# A minibinder on the terminal strands of curlin

A single phenylalanine stands out from a stretch rich in serine, glycine and glutamine near the C-terminus of curlin from Fulvimarina. It lies on one of two strands, joined by a short turn, against which a 64-residue minibinder was modelled. Every structure and outcome here was computed, with a predicted score for the interface, rather than an experiment, deciding each comparison.

Target sequence: MTVMRLLLLATAGLLAASTASATENRLIIDTTADSLDTLVLAVEGNDNGLDIRQTYNSSSDLSANAITIDIRGDRNGGREGLAAKPLIDGLPFGSLLQQGYGNAMTVEVVGSDNLFASAQRGANNTLSAFIEGRGNQASVSQIGSGNIAGFSQVGNGNMVSISQQSW

Starting binder: LSDDDDYIEYEKDGNKATIEFSVNGSDGSFTVESDDGDNKFFISKDGKSIYVIIENGKVQISQD

Modelled complex:
């Protein structure tokens, strides 16, 4: 099990934009040690929850994984005690997972109570996601190589589940 | 893996849509539920893409 905490001067960055005064965001980050994987994270608001895991396959000299996340608002991602069931088995809301290499994930969320999760397993999978509104749900699973997905979800109470698997 | 095995299946029930496809041996699915928002999404693999647009409860599906 490889666990990495963010270090000063590392290329992977953690930008916790929340204030510590009233409520908290829960940001769990577990990345492969000594990988060139990148994480750019901006969170403004309260009670947002993310469980981010990047596992780089170091057996290749190929592209690193990359995650870019921008959240503005409250109670986005996932948290304990949710009544909503995961849209994809084994991928609880708030979970953002990359396993392999060259995977790219960009997620922008504006609003409140939006639940989302994403997993990329393999190589060179790309996700571009935008959620704006209240109470939207989205989950994406990409397995294999070269899968591309994207979505824009604007409104309230919308739900999308995307599964891609290449063989 | 032939083009003869490719398919896209679409079913809509109220504001819920399910799309299943198999293209060049790559399987995928969408499940979408939309009340009144604007929802756009796509998937792509090996130069083939499926686009889904849901606006005002109307579902449009295209493939290139």
């Amino acid at each position: 099990m490889t666990v990495m905490r963010l270090l000063l001067l590392a290329t992977a960055g953690l930008l916790a934009a929340s204030t510590a005064s009233a409520t908290e965001n829960r940001l769990i980050i577990d990345t492969t040690a000594d990988s060139l994987d990148t994480l750019v994270l901006a969170v403004e608001g309260n009670d947002n929850g993310l469980d981010i895991r990047q596992t780089y396959n170091s057996s290749s000299d190929l592209s690193a994984n990359a995650i870019t996340i921008d959240i503005r608002g409250d109670r986005n991602g996932g948290r304990e005690g949710l009544a909503a069931k995961p849209l994809i088995d084994g991928l609880p809301f708030g979970s953002l997972l990359q396993q392999g290499y060259g995977n790219a994930m960009t997620v922008e969320v504006v609003g409140s109570d939006n639940l989302f999760a994403s997993a990329q397993r393999g190589a060179n999978n790309t996700l571009s996601a935008f959620i704006e509104g209240r109470g939207n749900q989205a989950s994406v699973s990409q397995i294999g190589s070269g899968n591309i997905a994207g979505f824009s979800q604007v409104g309230n109470g919308n739900m999308v589940s995307i599964s891609q698997q290449s063989w | 893996l032939s083009d003869d095995d490719d398919y896209i299946e679409y079913e809509k029930d109220g504001n819920k849509a399910t799309i299943e496809f198999s293209v060049n041996g790559s399987d995928g699915s969408f499940t979408v539920e939309s009340d009144d928002g604007d929802n756009k999404f796509f998937i792509s693999k090996d130069g083939k893409s499926i686009y889904v647009i849901i606006e005002n409860g109307k579902v449009q599906i295209s493939q290139d």

In the starting model, binder strand 3 paired through its backbone with target Met159 to Gln165, and strand 4 with Ile148 to Val154, the strand carrying that phenylalanine, Phe151. Residues numbered above 100 belong to the target and the rest to the binder. Each variant was built on and compared with the incumbent, the best design up to that point.

## The paired strands

The variant p.Ser26Ala/p.Glu33Lys/p.Ser44Ala was inferior by the score. In the starting design, Ser26 had rested on target Trp167, Glu33 had paired with and leaned on Met159, and Ser44 had done the same with Ile148. The variant could not be placed reliably on the target, so the loss could not be traced to either missing hydroxyl or to the reversed charge.

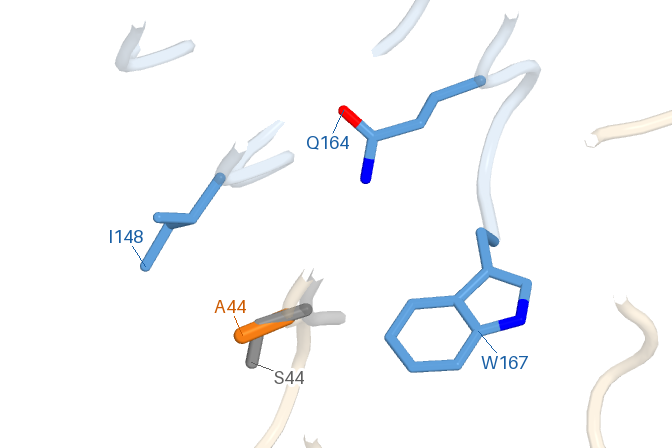
The p.Ser44Ala change near target Ile148, Gln164 and Trp167, with the old side chain gray, the new one orange and target residues blue. Dashes in these pictures mark polar contacts in a single prediction; the text counts only contacts that most of the models share.

With p.Asn39Arg, the design was expected to be a weaker binder. Asn39, on strand 4, had lain against target Gln153. A long, charged arginine may have been hard to accommodate there, but the model gave no dependable pose in which to check this.

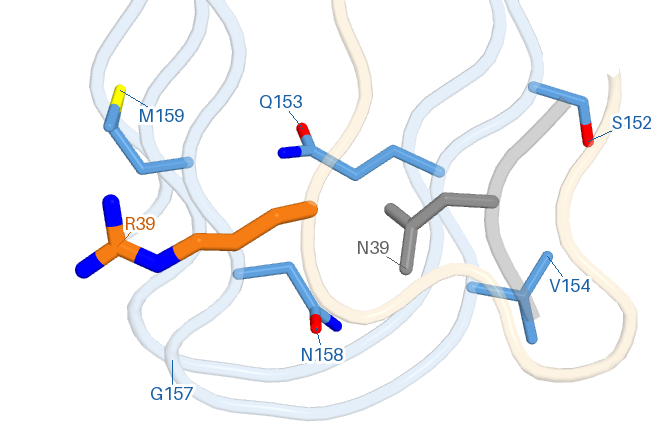
The p.Asn39Arg variant laid onto the earlier pose, near target Gln153, Asn158 and Met159.

The change p.Phe42Tyr left the score about level. Like phenylalanine, tyrosine covered target Ile148, Ala149 and Gly150 and kept the backbone hydrogen bond to Gly150. A few contacts elsewhere were rearranged, but the added hydroxyl brought no evident benefit, and Phe42 stayed.

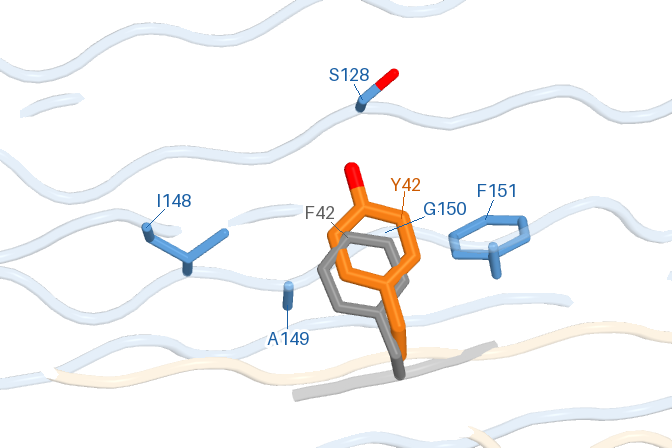
The p.Phe42Tyr change beside target Ile148, Ala149, Gly150 and Phe151.

At the same position, p.Phe42Ser also scored about the same as the incumbent. Serine is too small to replace a ring over Ile148 to Gly150, which suggested that this packing added little to the starting design. The pose was uncertain, however, so that reading remained tentative, and the change was not kept.

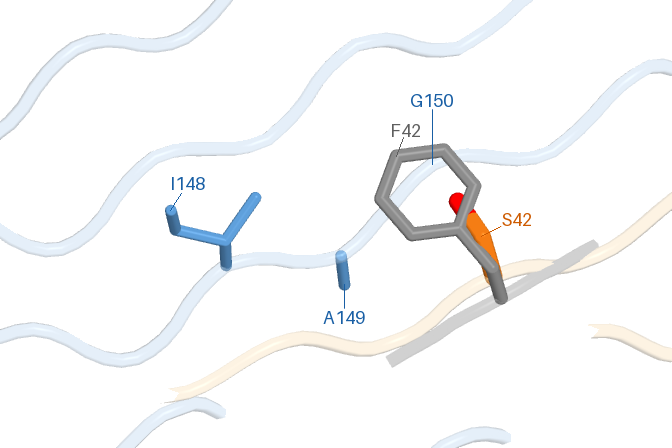
The p.Phe42Ser change opposite target Ile148, Ala149 and Gly150.

## Strand 3, the loop and strand 4

The combination p.Asp27Lys/p.Phe30Val/p.Asp35Lys was far superior by the score and became the incumbent. Lys27 kept the backbone pairing with target Gln165, and the smaller Val30 still met Ile162. In the loop, Lys35 retained the backbone bond to Asn158 and added packing against Gly157.

Elsewhere, Ser26 left Trp167 and hydrogen-bonded to Asn147 and Gln164, while Phe21 of strand 2 settled against Gln164. Ser34 lost its bond to Asn158, and Asn39 its contact with Gln153. A strand-favoring valine may have seated the sheet better, or an acidic binder may have profited from losing two carboxylates, but no single change could take the credit.

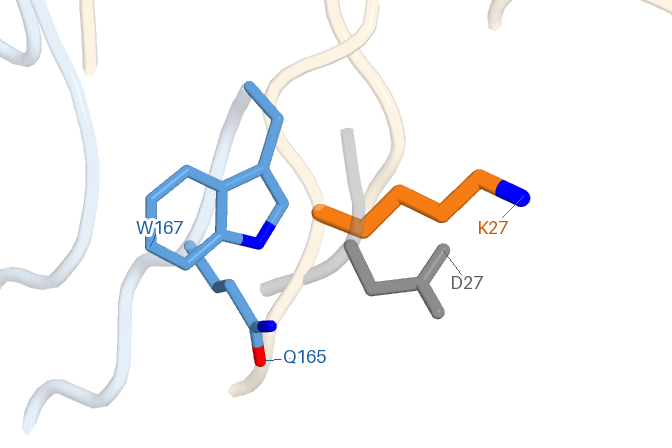
The p.Asp27Lys change alongside target Gln165 and Trp167.

Trimming strand 4 with p.Ile43Val made no real difference to the score. Both branched side chains touched target Gln164, so the extra carbon of isoleucine appeared dispensable. The incumbent stood.

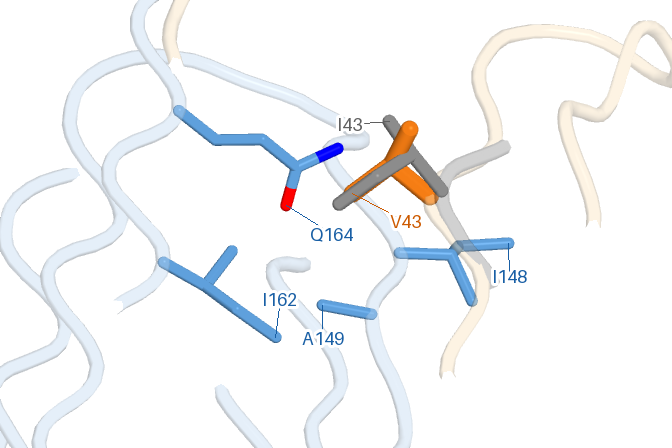
The p.Ile43Val change among target Ile148, Ala149, Ile162 and Gln164.

A weaker binder was predicted for p.Lys45Glu. Lys45 had lain against target Gly146, whereas glutamate found no lasting partner and the pose shifted. Binder Lys48 and Ile50 formed new backbone bonds with Ile148, but Phe21 left Gln164 and Ser26 lost both its hydrogen bonds. The new pairing apparently did not make up for these losses, though the contacts did not reveal why the charge reversal moved the binder.

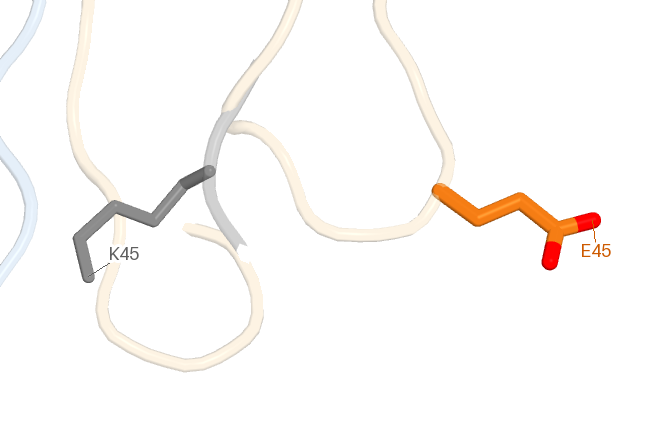
The p.Lys45Glu change, with the old binder laid onto the new pose and no target residue close enough to draw.

The change p.Asn39Gln was expected to give a much stronger binder, and it was carried forward. In the incumbent, Asn39 had only rested against target Asn158. Gln39 kept that contact, packed against and hydrogen-bonded to Gln153, and bonded to the backbone of Met159. One more methylene probably let the neutral amide bridge the two target strands, a role that asparagine seemed too short for and arginine, tried in the starting design, seemed not to suit.

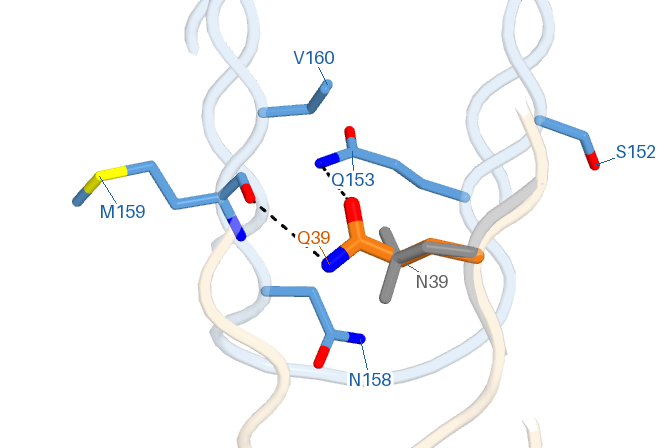
The p.Asn39Gln change amid target Gln153, Asn158, Met159 and Val160.

## Around target Gln164 and the turn

On its own, p.Ser26Ala proved far inferior by the score. The serine on strand 3 had hydrogen-bonded to target Asn147 and Gln164, while alanine merely grazed Asn147, Gln165 and Ser166. Ser44 also lost its backbone bond to Gln164. Since only a hydroxyl had been removed, that group probably organized this polar end of the interface.

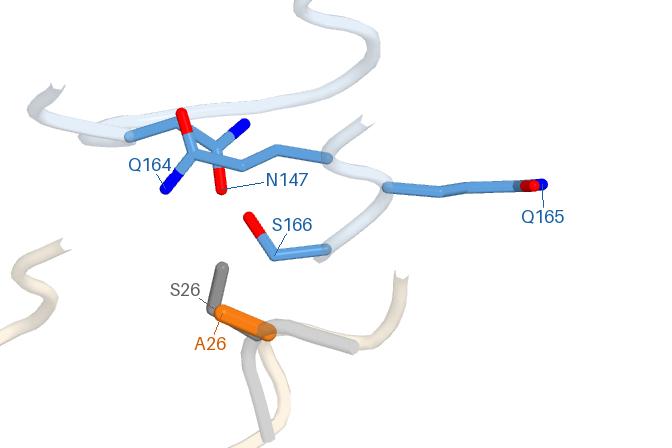
The p.Ser26Ala change near target Asn147, Gln164, Gln165 and Ser166.

For p.Phe21Met/p.Gly28Leu/p.Asp36His, predicted binding was much weaker. Met21 did not hold the contact that phenylalanine had made with target Gln164, and Leu28 only brushed Ile162 to Gln164, where glycine had brushed Ser163. His36 kept the loop's backbone bonds to Asn156 and Asn158 but lost the aspartate's additional bond and packing with Asn156. Both Ser26 bonds and the bond from Gln39 to Met159 also disappeared. With losses at both ends, the damage could not be assigned to one change.

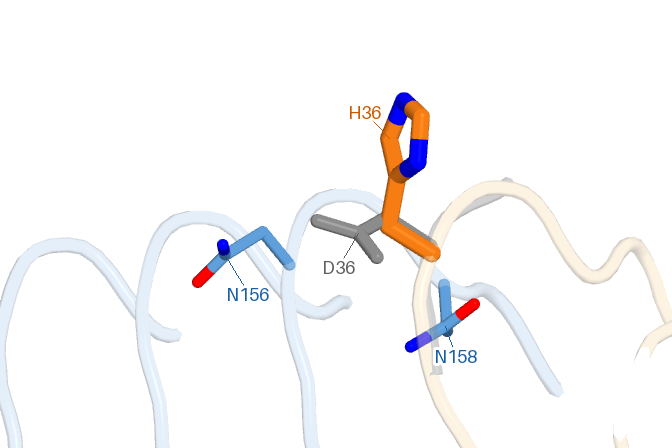
The p.Asp36His change facing target Asn156 and Asn158.

## Along strand 3

The score was essentially unmoved by p.Glu33Asp. Aspartate preserved the backbone pairing with target Met159 and added some packing there, while Asp36 stopped packing against Asn156. Side-chain length seemed to matter little where the backbone made the bond, and Glu33 was retained.

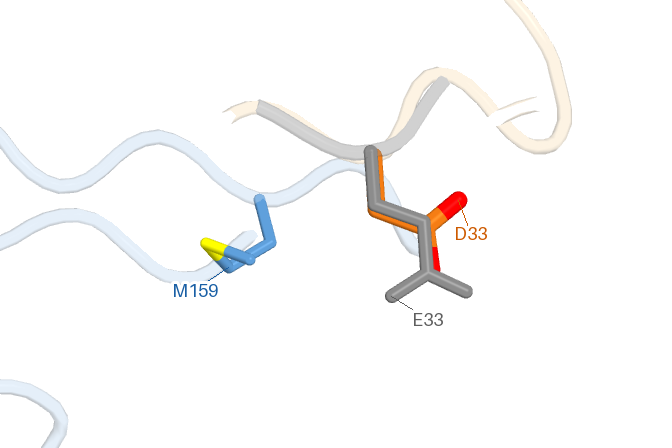
The p.Glu33Asp change next to target Met159.

The variant p.Ser29Thr/p.Glu33Lys/p.Ser44Ala came out far inferior by the score. All three positions kept their strand pairing, with target Ser163, Met159 and Ile148 respectively, and Lys33 gained packing against Met159. However, Ala44 lacked the backbone bond that serine had made to Gln164, and Gln39 lost its bond to Met159. Those losses may explain the decline. The last two changes had also appeared together in an earlier inferior variant, but neither was tested alone.

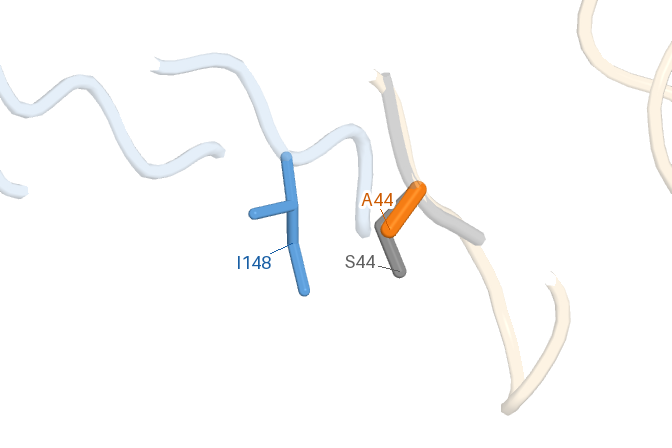
The p.Ser44Ala change beside target Ile148.

Introducing p.Gly28Ile was expected to weaken binding greatly. Glycine had scarcely met target Ser163, while isoleucine pressed on Gln164. Phe21 lost its contact with that glutamine and Ser26 lost both hydrogen bonds, despite new packing by Ser26, Phe41 and Lys45. Glycine probably left the room that Gln164 needed to meet its partners, an inference that also fitted the earlier variant containing Leu28.

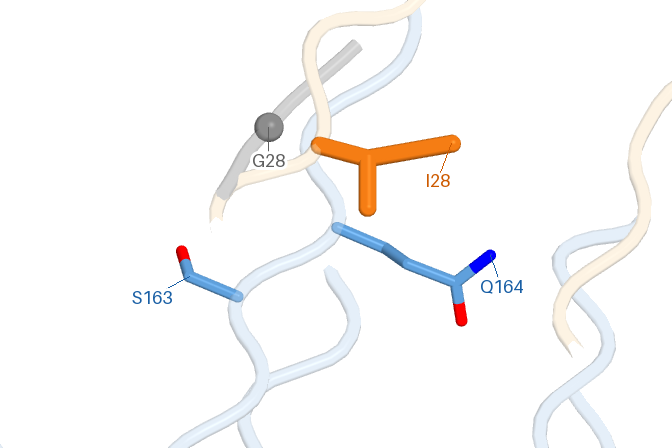
The p.Gly28Ile change against target Ser163 and Gln164.

The score rated p.Ser26Asn/p.Asp38Gly/p.Phe41Leu far inferior. Asn26 lay against target Ser166 instead of bonding to Asn147 and Gln164, and Phe21 again left Gln164. Gly38 maintained the backbone pairing with Val154, while Leu41 kept the contact with Phe151 and added Val160 and Ile162. The lost serine bonds were a plausible cause, given the alanine result, although glycine can also destabilize a strand.

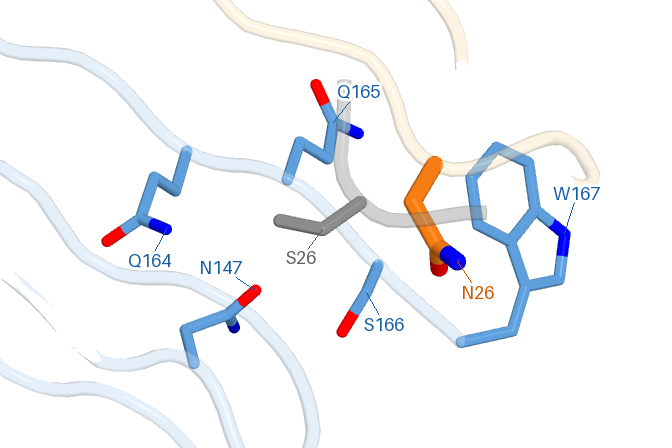
The p.Ser26Asn change near target Asn147, Gln164, Ser166 and Trp167.

With p.Lys27Ile, predicted binding was about unchanged, and the incumbent remained. Either residue paired with target Gln165 through the backbone alone. The positive charge of Lys27 therefore seemed unnecessary for the earlier gain, though removing the original aspartate might still have helped.

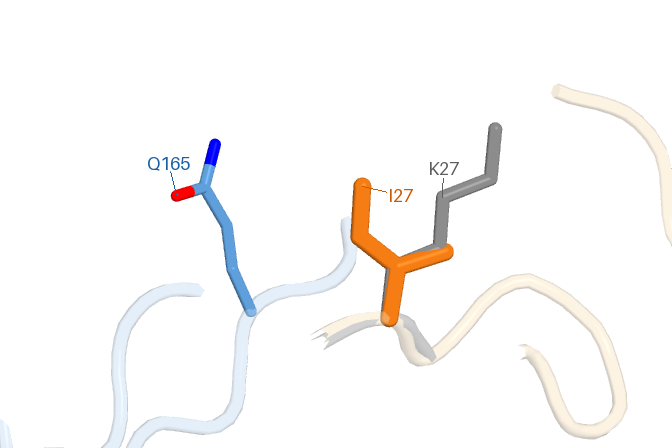
The p.Lys27Ile change opposite target Gln165.

## Along strand 4

A much weaker binder was expected from p.Ser34Ile/p.Asp38Tyr/p.Gln39His. Ile34, like serine, hardly reached target Asn158. Tyr38 kept the backbone pairing with Val154 and added packing on it. His39 reproduced the glutamine's contacts, including the bonds to Gln153 and Met159, and also touched Val160. The contacts did not explain the decline.

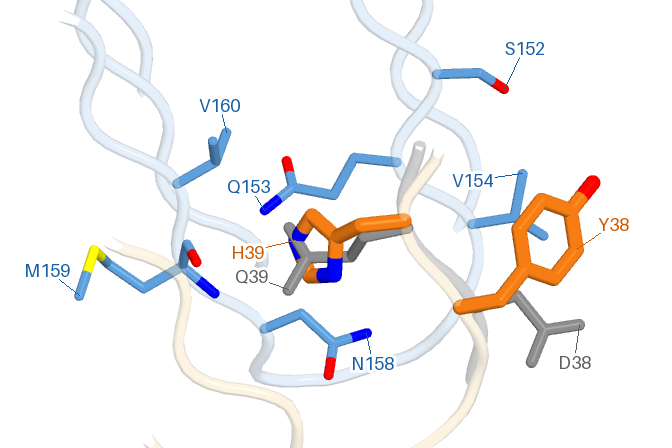
The p.Gln39His and p.Asp38Tyr changes near target Gln153, Val154, Asn158 and Met159.

The combination p.Ser26Thr/p.Phe42Leu/p.Ser44Met was far inferior by the score. Thr26 touched target Gln164 but, despite its hydroxyl, made neither of the serine's hydrogen bonds. Leu42 kept the backbone bond to Gly150 without the ring's packing over Ile148 to Gly150, and Met44 stayed on Ile148 but lost the bond to Gln164. Contacts from Phe21 to Gln164, Val32 to Val160 and Gln39 to Met159 went too. Disruption around Gln164 was a likely contributor, but the three changes could not be separated.

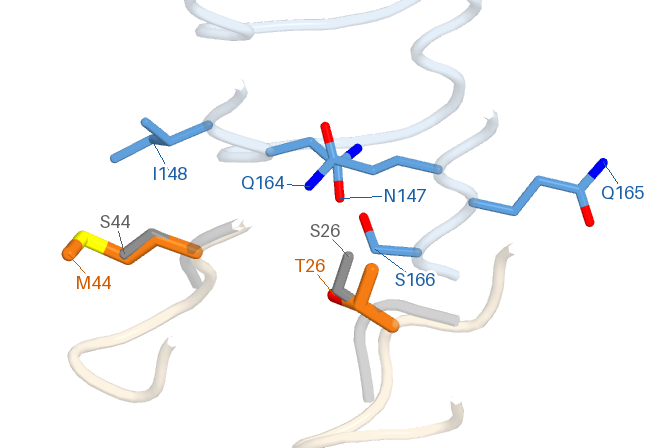
The p.Ser44Met and p.Ser26Thr changes around target Asn147, Ile148 and Gln164.

## What this target wanted from a binder

The best design overall carried p.Asp27Lys/p.Phe30Val/p.Asp35Lys/p.Asn39Gln. It was far superior to the start by the score, and its interface was predicted with confidence.

Final binder: LSDDDDYIEYEKDGNKATIEFSVNGSKGSVTVESKDGDQKFFISKDGKSIYVIIENGKVQISQD

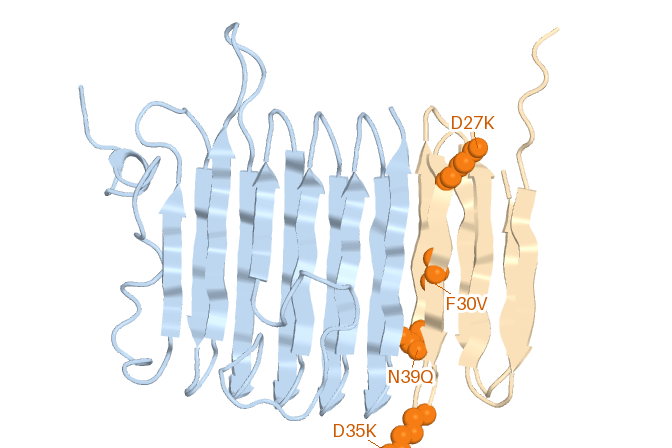
The final complex, with the target pale blue, the binder pale orange and the side chains that differ from the start as orange spheres.

The predictions favored two binder strands paired with the target's backbone and secured by polar contacts at each end. At one end, they favored a small hydroxyl, Ser26, bonded to target Asn147 and Gln164, with Gly28 leaving room beside it. Phe21 and Ser44 also engaged Gln164, though neither was changed alone. At the other end, they favored the longer neutral amide of Gln39, spanning Gln153 and the Met159 backbone, while Lys35 and Asp36 lay along the target's turn.

Between these ends, hydrophobic side chains met the target: Val30 on Ile162, Val32 on Val160, Phe41 on Phe151 and Phe42 over Ile148 to Gly150. Positions 27, 33, 42 and 43 tolerated the single changes tried, without gain. The predictions argued against replacing Ser26, adding bulk at 28, or placing arginine at 39 or glutamate at 45, and extra packing did not rescue any variant that lost the hydrogen bonds around Gln164.